Mutating a helical minibinder against a Thermoplasmatota topoisomerase

The target was a topoisomerase from Candidatus Thermoplasmatota, possibly just one domain of the protein. The site lay mainly along its C-terminal helix and the adjoining loops, a surface mixing hydrophobic and polar side chains. Nothing here was measured: the structures and the effects on binding were all computed.

Target sequence: MNIEESLDVVEQTIQELIIRNHTIPIIVEGKKDKISLQNLGIKGEIIIYNKGKSLTDFCDWIAKSNAEVIILTDWDRRGGMLCHRMMELFNGRVAYDTAFREIFAKHTMIKTVEGMDSWLQTMNKMIDQ

Starting binder, 71 residues: MSSKELKETKARIREIIGDLAFTVLQIEQAKKAAEEDIASGAGNYSQDDVSALSKAIDATAATIKSLKGLL

Modelled complex:
């Protein structure tokens, strides 16, 4: 992996995410994921998956108020299965965008949204000299 | 060295730098966990262990800096 190239791609992707999130909510798995994104400069709506509901009920609730969402669950096994289930439930009802998740998975070697803030800080410190 | 060999060597060095940068992140995570263990009173780690992890981070960062000088 060319880590300098990956850092550039991730930084650009975060800026695009910030812009998209002005009008499009991001779905994450937990509070620590939300905090990580806020530390990266995300200021729009971030929706935490509510484990007190079934996934079907959660996605129905999202669809009542949203025409488009960004799915940003973790890219470990569970997060990937959750992402896939959300896509199935949103299909035909809500436009969903998984491209940010795919880019972060490809370029960071970490498996979680929670880890993104620390990844960016460390890579900038180690690479930007 | 041939132009091909130079490109291959620099690519190998860039890959090593990337692996070391990720290793720094992993050591930082271990240091955070040790700090939380101390704060909770669980007693598995000490401040000496936290200091050793900090020294490992610094040594790894210095290695990255040295390798970057070869690019």
């Amino acid at each position: 992996m060319n880590i300098e190239e990956s850092l550039d791609v991730v930084e650009q992707t975060i800026q695009e995410l910030i812009i998209r999130n002005h009008t499009i909510p991001i779905i994450v798995e937990g509070k620590k994921d939300k905090i990580s994104l806020q530390n990266l400069g995300i200021k729009g709506e971030i929706i935490i998956y509510n484990k007190g509901k079934s996934l079907t009920d959660f996605c129905d609730w999202i669809a009542k108020s949203n025409a488009e969402v960004i799915i940003l669950t973790d890219w470990d096994r569970r997060g990937g299965m959750l992402c896939h289930r959300m896509m199935e439930l949103f299909n035909g009802r809500v436009a969903y965008d998984t491209a940010f998740r795919e880019i972060f998975a490809k370029h960071t070697m970490i498996k979680t949204v929670e880890g993104m803030d620390s990844w960016l800080q460390t890579m900038n410190k180690m690479i930007d000299q | 060295m041939s132009s091909k060999e130079l490109k291959e060597t620099k690519a190998r060095i860039r890959e090593i730098i990337g692996d070391l940068a990720f290793t720094v992140l992993q050591i930082e995570q271990a240091k955070k966990a040790a700090e939380e263990d101390i704060a909770s009173g669980a007693g598995n780690y000490s401040q000496d262990d936290v200091s050793a992890l900090s020294k490992a981070i610094d040594a790894t960062a210095a290695t990255i800096k040295s390798l970057k000088g070869l690019l």

The binder met the site with two helices. From helix 1, A21, F22, V24, L25 and E28 lay against the target's M109, S118, W119, T122, M123 and M126. From helix 2, A61 and I64 touched target M126, and K68 reached target I127. All mutations were in the binder, and each candidate was built on and compared with the template, meaning the best design up to that point.

Candidate 1. G18->A added a methyl group in helix 1, where the glycine had only grazed target I3. There was reason to expect weaker binding, and the starting design remained the template. No reliable bound structure emerged. Alanine usually suits a helix better than glycine does, so helix propensity did not explain the result, and neither did the faint original contact.

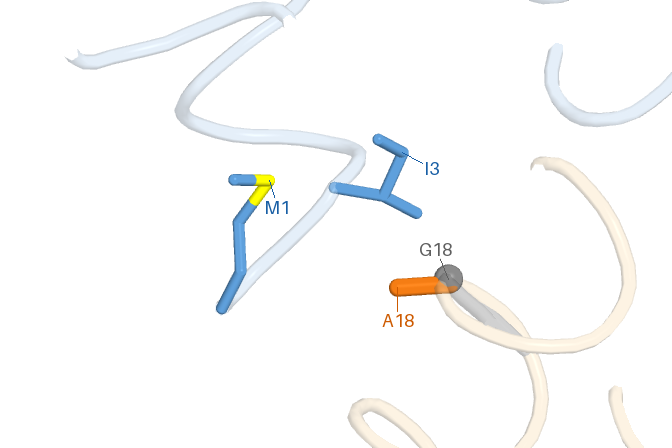
G18->A laid onto the template's pose near target M1 and I3, with the old residue in gray, the new one in orange and the target's residues in blue. Each close-up shows one of several predicted models, with close polar atoms joined by dashes; only those that persist from model to model count as bonds in the text.

Candidate 2. L25->G and E28->R came together in helix 1. The leucine had rested against target S118, W119 and T122, while the glutamate had both touched and hydrogen-bonded to T122. In this variant the predicted hold on the target was weaker, and the pair was dropped. The binder could not be placed with confidence. Losing a hydrophobic side chain and reversing the charge of a hydrogen-bonding partner were both plausible causes, but their effects could not be separated.

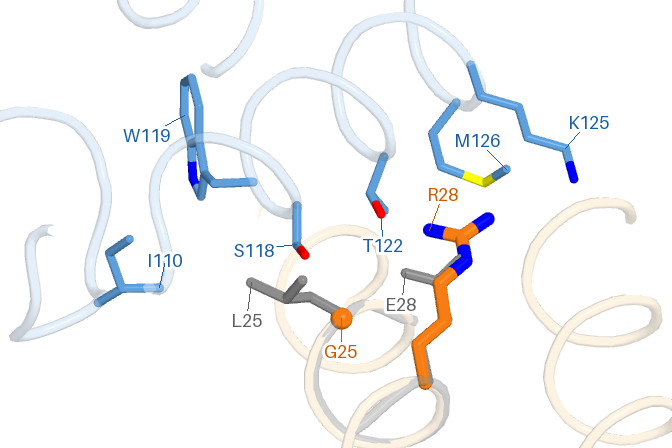
L25->G and E28->R laid onto the template's pose, with target S118, W119, T122 and their neighbours.

Candidate 3. R14->T and E15->M replaced two charged residues in helix 1. The arginine had brushed target M1 and N2, and the glutamate had brushed M1. Following these mutations, the binder was predicted to bind less tightly, so neither was kept. Its position on the target was uncertain. Charged surface residues can stabilize their own helix, but these marginal contacts gave no clear explanation.

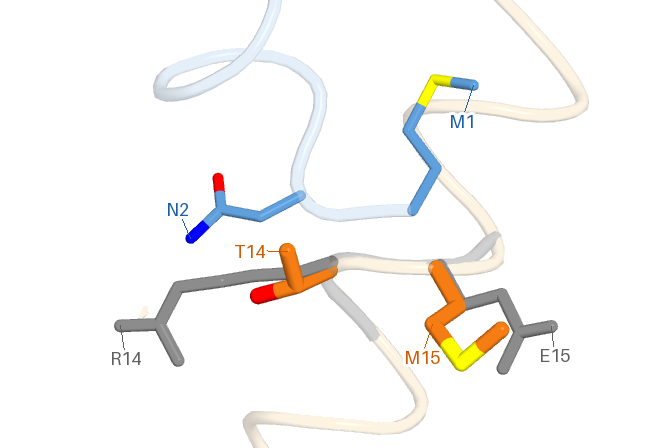
R14->T and E15->M laid onto the template's pose beside target M1 and N2.

Candidate 4. K65->F put an aromatic ring in helix 2, where the lysine had made only glancing contact with target Q129. The expectation was that this weakened binding, and the template stayed as it was. There was no dependable model of the complex. Perhaps this edge of the site offered the ring no hydrophobic surface to bury itself against.

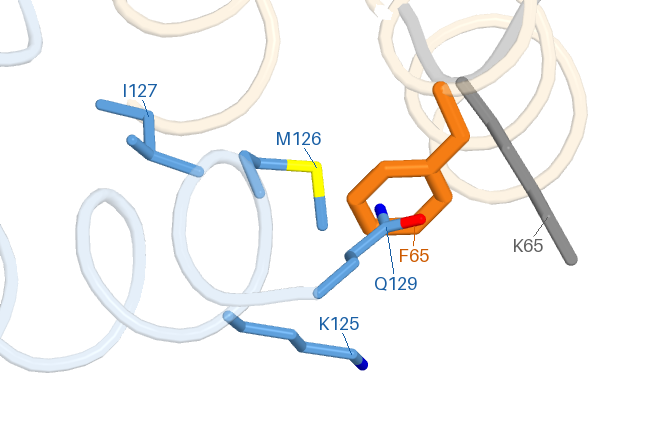
K65->F laid onto the template's pose near target K125, M126, I127 and Q129.

Candidate 5. L25->Q exchanged the leucine lying against target S118, W119 and T122 for a polar residue of similar size. The variant's modelled hold was weaker, and the mutation was discarded. No convincing binding arrangement was found. An amide gives up favorable contacts with water when it is buried, so the likely lesson was that this patch preferred a hydrophobic partner.

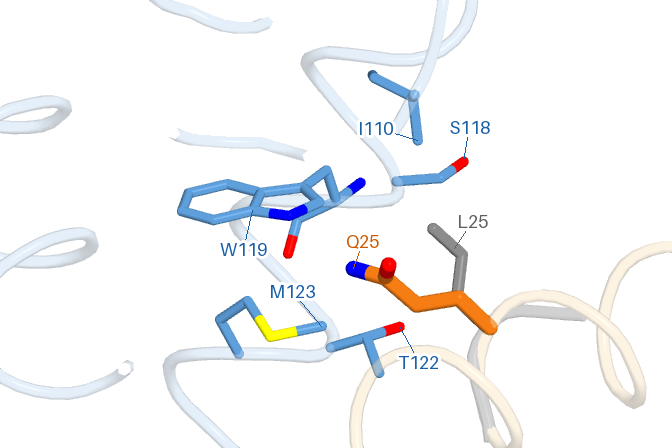
L25->Q laid onto the template's pose among target I110, S118, W119, T122 and M123.

Candidate 6. L6->E introduced a negative charge early in helix 1, at a position with no consistent contact with the target. With this mutation the binder was predicted to bind more tightly, and it became the template. The glutamate made no lasting contact either. Elsewhere, binder F22 picked up target I110, while binder K68 stopped resting against target I127. The benefit was presumably indirect, since an acidic residue near a helix's N-terminus can stabilize it, but the contacts did not establish a cause.

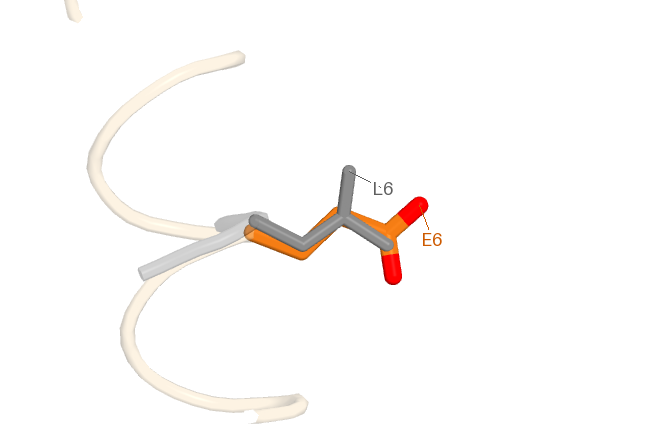
L6->E in the binder, with no target residue close enough to be drawn.

Candidate 7. L25->F placed an aromatic side chain where the leucine had met target S118, W119 and T122. There was reason to expect much stronger binding, and the template now carried both E6 and F25. The phenylalanine kept the leucine's partners and also reached target I110. Binder F22 gained contact with target W119, although binder K68 lost a hydrogen bond to the backbone of target M126. The broad ring probably covered this hydrophobic patch more completely, joining F22 in an aromatic cluster around the target's tryptophan.

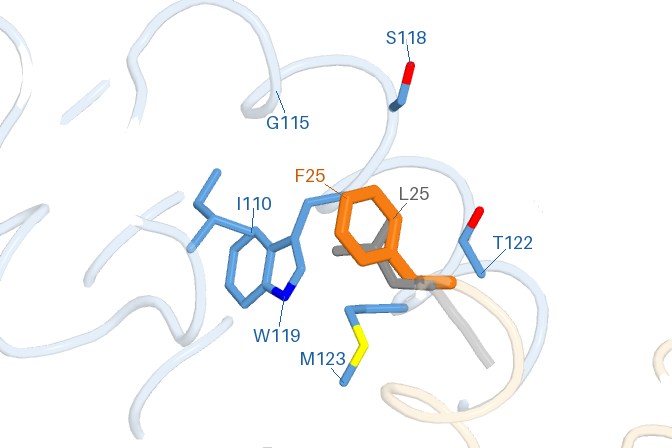
L25->F with target I110, G115, S118, W119, T122 and M123.

Candidate 8. A21->Q lengthened a small helix 1 residue that had sat against target M123 and M126. In this variant the predicted hold was far weaker, so the alanine stayed. The binder had no trustworthy placement. Where a methyl group already reaches the opposite surface there may be little spare room, and a longer, polar side chain probably fitted poorly against the methionines.

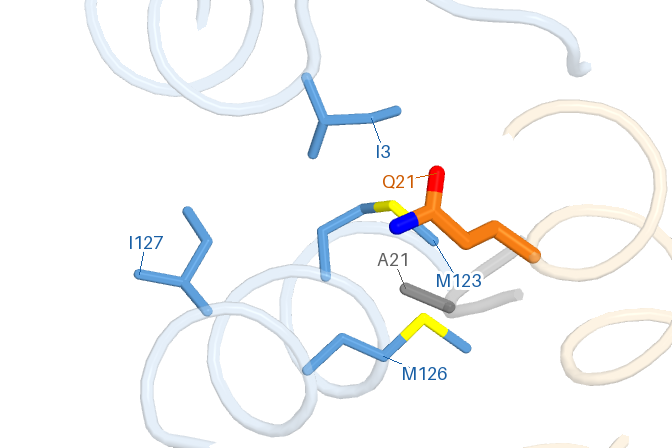
A21->Q with target I3, M123, M126 and I127.

Candidate 9. E28->I swapped the glutamate that touched and hydrogen-bonded to target T122 for a branched hydrophobic residue. Following the swap, the binder was expected to bind less tightly, and E28 was retained. The isoleucine still lay against T122 but could not hydrogen-bond to it. A new hydrogen bond from binder Q29 to target S118 apparently did not compensate. This suggested that the glutamate's bond to the threonine mattered beyond simple surface contact.

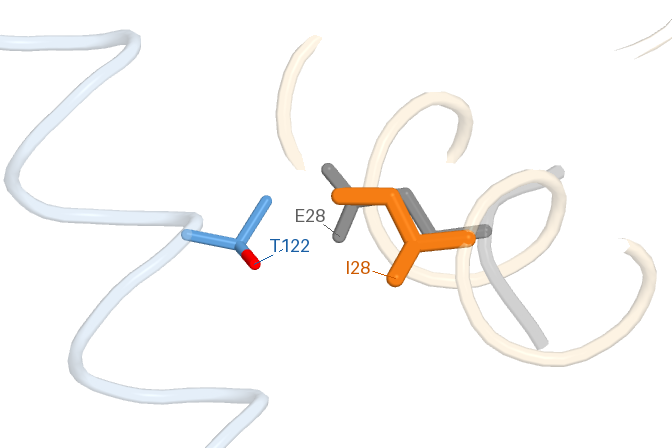
E28->I beside target T122.

Candidate 10. K65->G removed the helix 2 side chain that had skimmed target Q129. Binding was expected to be neither appreciably stronger nor weaker, and the template was unchanged. The glycine had no persistent target contact. Binder A21 gained contact with target I127 and binder K68 regained its hydrogen bond to the backbone of target M126, while binder A61 lost a backbone hydrogen bond to target Q129. The lysine therefore seemed dispensable, which suggested that the earlier trouble with phenylalanine came from adding the ring.

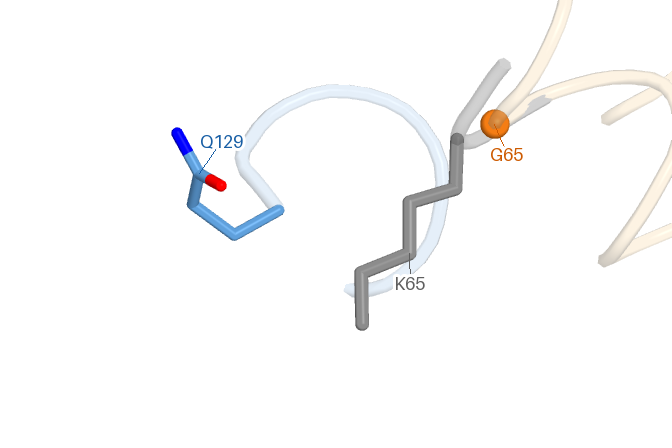
K65->G near target Q129.

Candidate 11. E28->D shortened the helix 1 residue hydrogen-bonded to target T122, and I64->F enlarged a helix 2 residue resting on target M126. The variant's computed hold was much weaker, and neither mutation went forward. The aspartate lost the hydrogen bond and scarcely reached T122, whereas the phenylalanine still met M126. Binder K68 gained a salt bridge with target E4, but other contacts disappeared: binder A21 with target M126, binder F22 with target W119, and binder A61's backbone hydrogen bond to target Q129. An acid too short to reach, a ring that shifted the helices, or both could have been responsible.

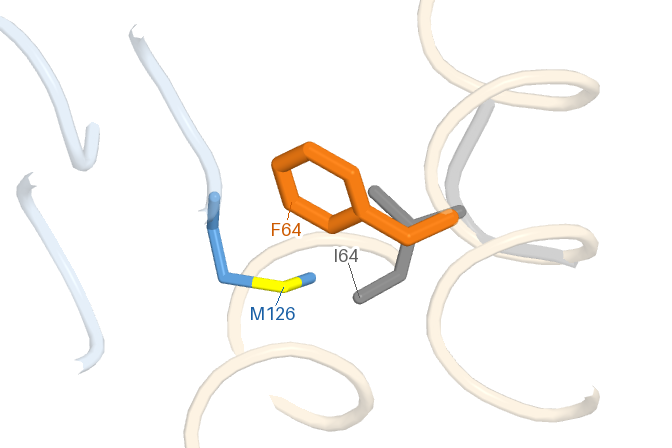
I64->F beside target M126, with the old binder laid onto the new pose.

Candidate 12. K68->Y replaced the lysine near the end of helix 2 that had hydrogen-bonded to the backbone of target I127 and Q129. After this mutation the binder was predicted to bind far less tightly, so the lysine was kept. The complex could not be modelled reliably. A flexible, positively charged side chain suits the exposed carbonyls at a helix's C-terminal end, and a stiff, neutral tyrosine probably could not serve them in the same way.

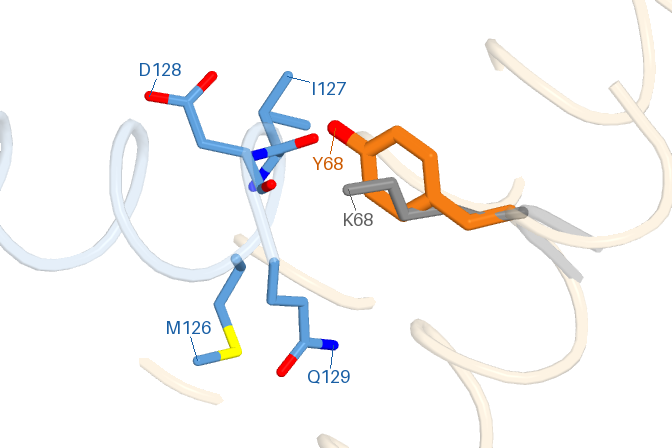
K68->Y laid onto the template's pose near target M126, I127, D128 and Q129.

Candidate 13. F25->K put a charged chain in place of the ring that had covered target I110, S118, W119 and T122. There was reason to expect far weaker binding, and the template kept F25. No well-defined bound position emerged. As with glutamine, the likely problem was a polar group on a largely hydrophobic patch, this time with the added cost of burying a charge.

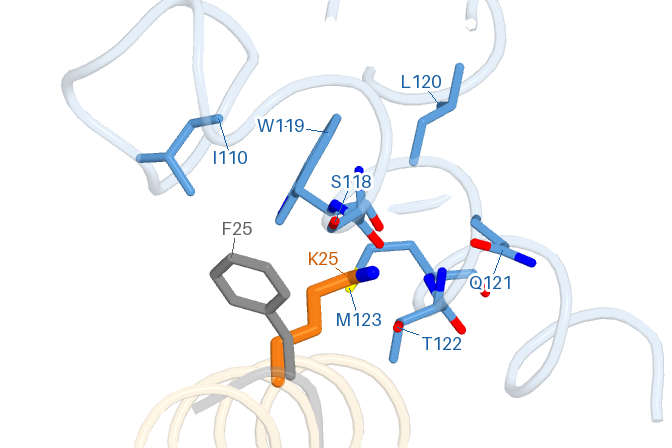
F25->K laid onto the template's pose, with target I110, S118, W119, T122 and surrounding residues.

Candidate 14. A61->F and K68->E both altered helix 2. The alanine had touched target M126 and made a backbone hydrogen bond to target Q129, and the lysine had bonded to the backbone of target I127 and Q129. In this variant the predicted hold was much weaker, and the pair was set aside. How the binder would sit was unclear. The ring may have crowded M126, and a carboxylate cannot donate hydrogen bonds to carbonyls, but neither mutation was tested alone.

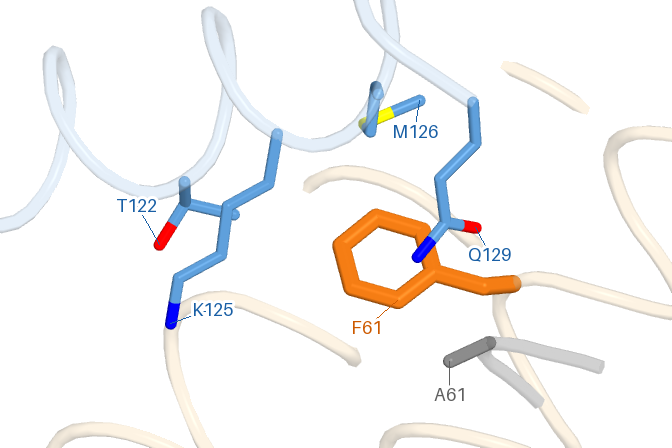
A61->F with target T122, K125, M126 and Q129.

Candidate 15. F25->V substituted a small hydrophobic residue for the ring lying across target I110, S118, W119 and T122. With valine, the binder was expected to bind much less tightly, and the phenylalanine again stayed. The modelling gave no credible complex. Hydrophobicity alone seemed insufficient here: valine was probably too short to span the patch, and its branching also suits a helix less well.

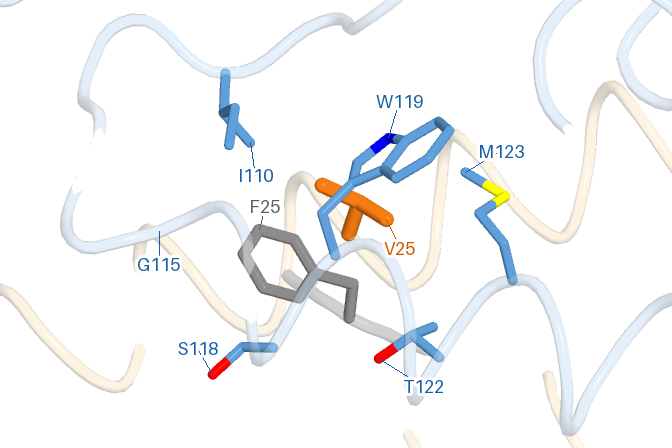
F25->V laid onto the template's pose among target I110, G115, S118, W119, T122 and M123.

Candidate 16. Q29->E turned an amide into an acid at a helix 1 position that had only lightly touched target S118. The prediction was for roughly unchanged binding, and the template kept its glutamine. The glutamate made the same faint contact. The position was probably exposed enough for water to accommodate either group.

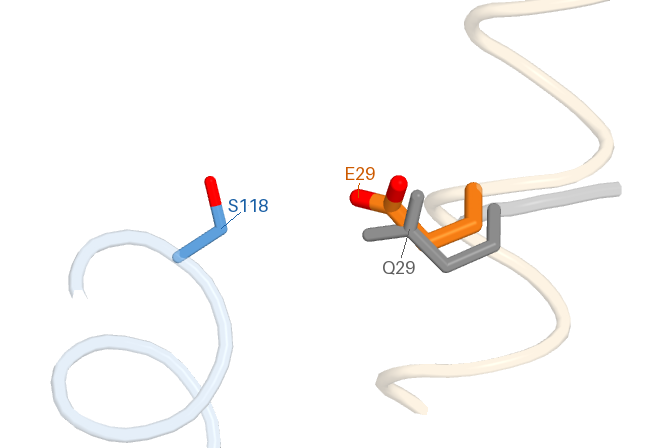
Q29->E beside target S118.

Candidate 17. G18->A and F25->W enlarged two helix 1 residues. The glycine had grazed target I3 and M123, and the phenylalanine had covered target I110, S118, W119 and T122. The variant's predicted hold was stronger, and it became the template. The alanine settled against I3, while the tryptophan kept the phenylalanine's partners and added a hydrogen bond to S118. An indole offers a broad hydrophobic face and an NH donor, which plausibly suited a greasy patch bordered by serine. Still, the gain belonged to the pair. G18->A alone had been unfavorable in the starting design, so its effect may have depended on the other mutations, or the tryptophan may have outweighed a cost.

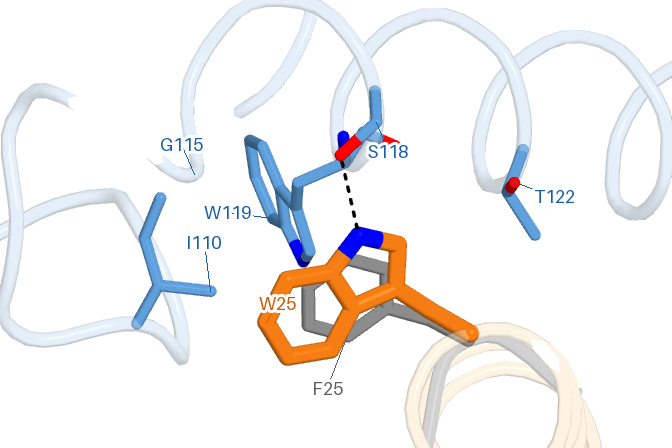
F25->W with target I110, G115, S118, W119 and T122.

Candidate 18. A21->K put a long, charged side chain where the alanine had nestled against target M123 and M126. Following this mutation, the binder was predicted to bind far less tightly, and A21 was retained. No reliable placement was obtained. Together with the glutamine result, this pointed to a tight, nonpolar spot, although size and polarity were not tested separately.

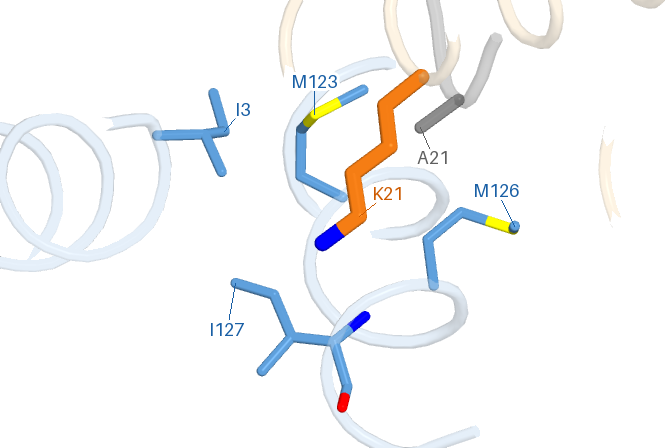
A21->K with target I3, M123, M126 and I127.

The best design overall was candidate 17, which differed from the start by L6->E, G18->A and L25->W. Its interface was modelled with confidence, and its predicted binding was far stronger than that of the starting binder.

Final sequence: MSSKEEKETKARIREIIADLAFTVWQIEQAKKAAEEDIASGAGNYSQDDVSALSKAIDATAATIKSLKGLL

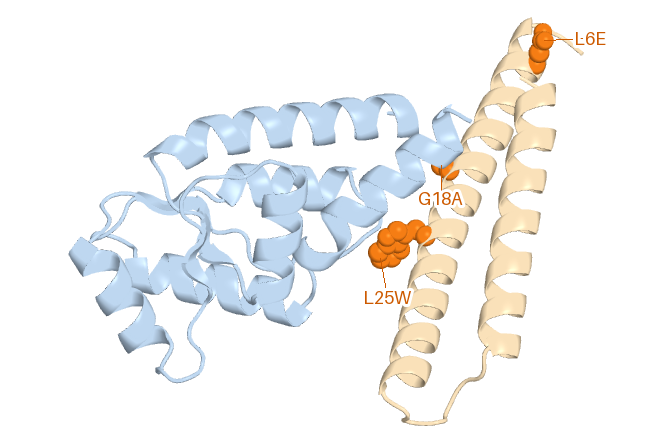
The final complex, with the target in pale blue, the binder in pale orange and the side chains that differ from the start as orange spheres.

For this target, the predictions favored a large aromatic residue at binder position 25, covering target I110, S118, W119 and T122, with binder F22 alongside on target M109 and W119. Phenylalanine gave a large predicted gain on its own, and the best design paired tryptophan there with binder A18 against target I3. Small, polar or charged residues at 25 were the ones to avoid. Binder position 21 favored alanine over long polar side chains, sitting against target M123 and M126, with binder V24, A61 and I64 adding nonpolar contact around M126.

Around that core, the predictions favored glutamate at binder position 28, long enough to hydrogen-bond to target T122, and lysine at 68 to meet the backbone at the target's C-terminus. Away from the interface, they preferred glutamate to leucine at binder position 6. Binder positions 29 and 65 tolerated glutamate and glycine respectively, but aromatic rings in helix 2 were disfavored, alone at 65 and 68 and as part of double mutations at 61 and 64.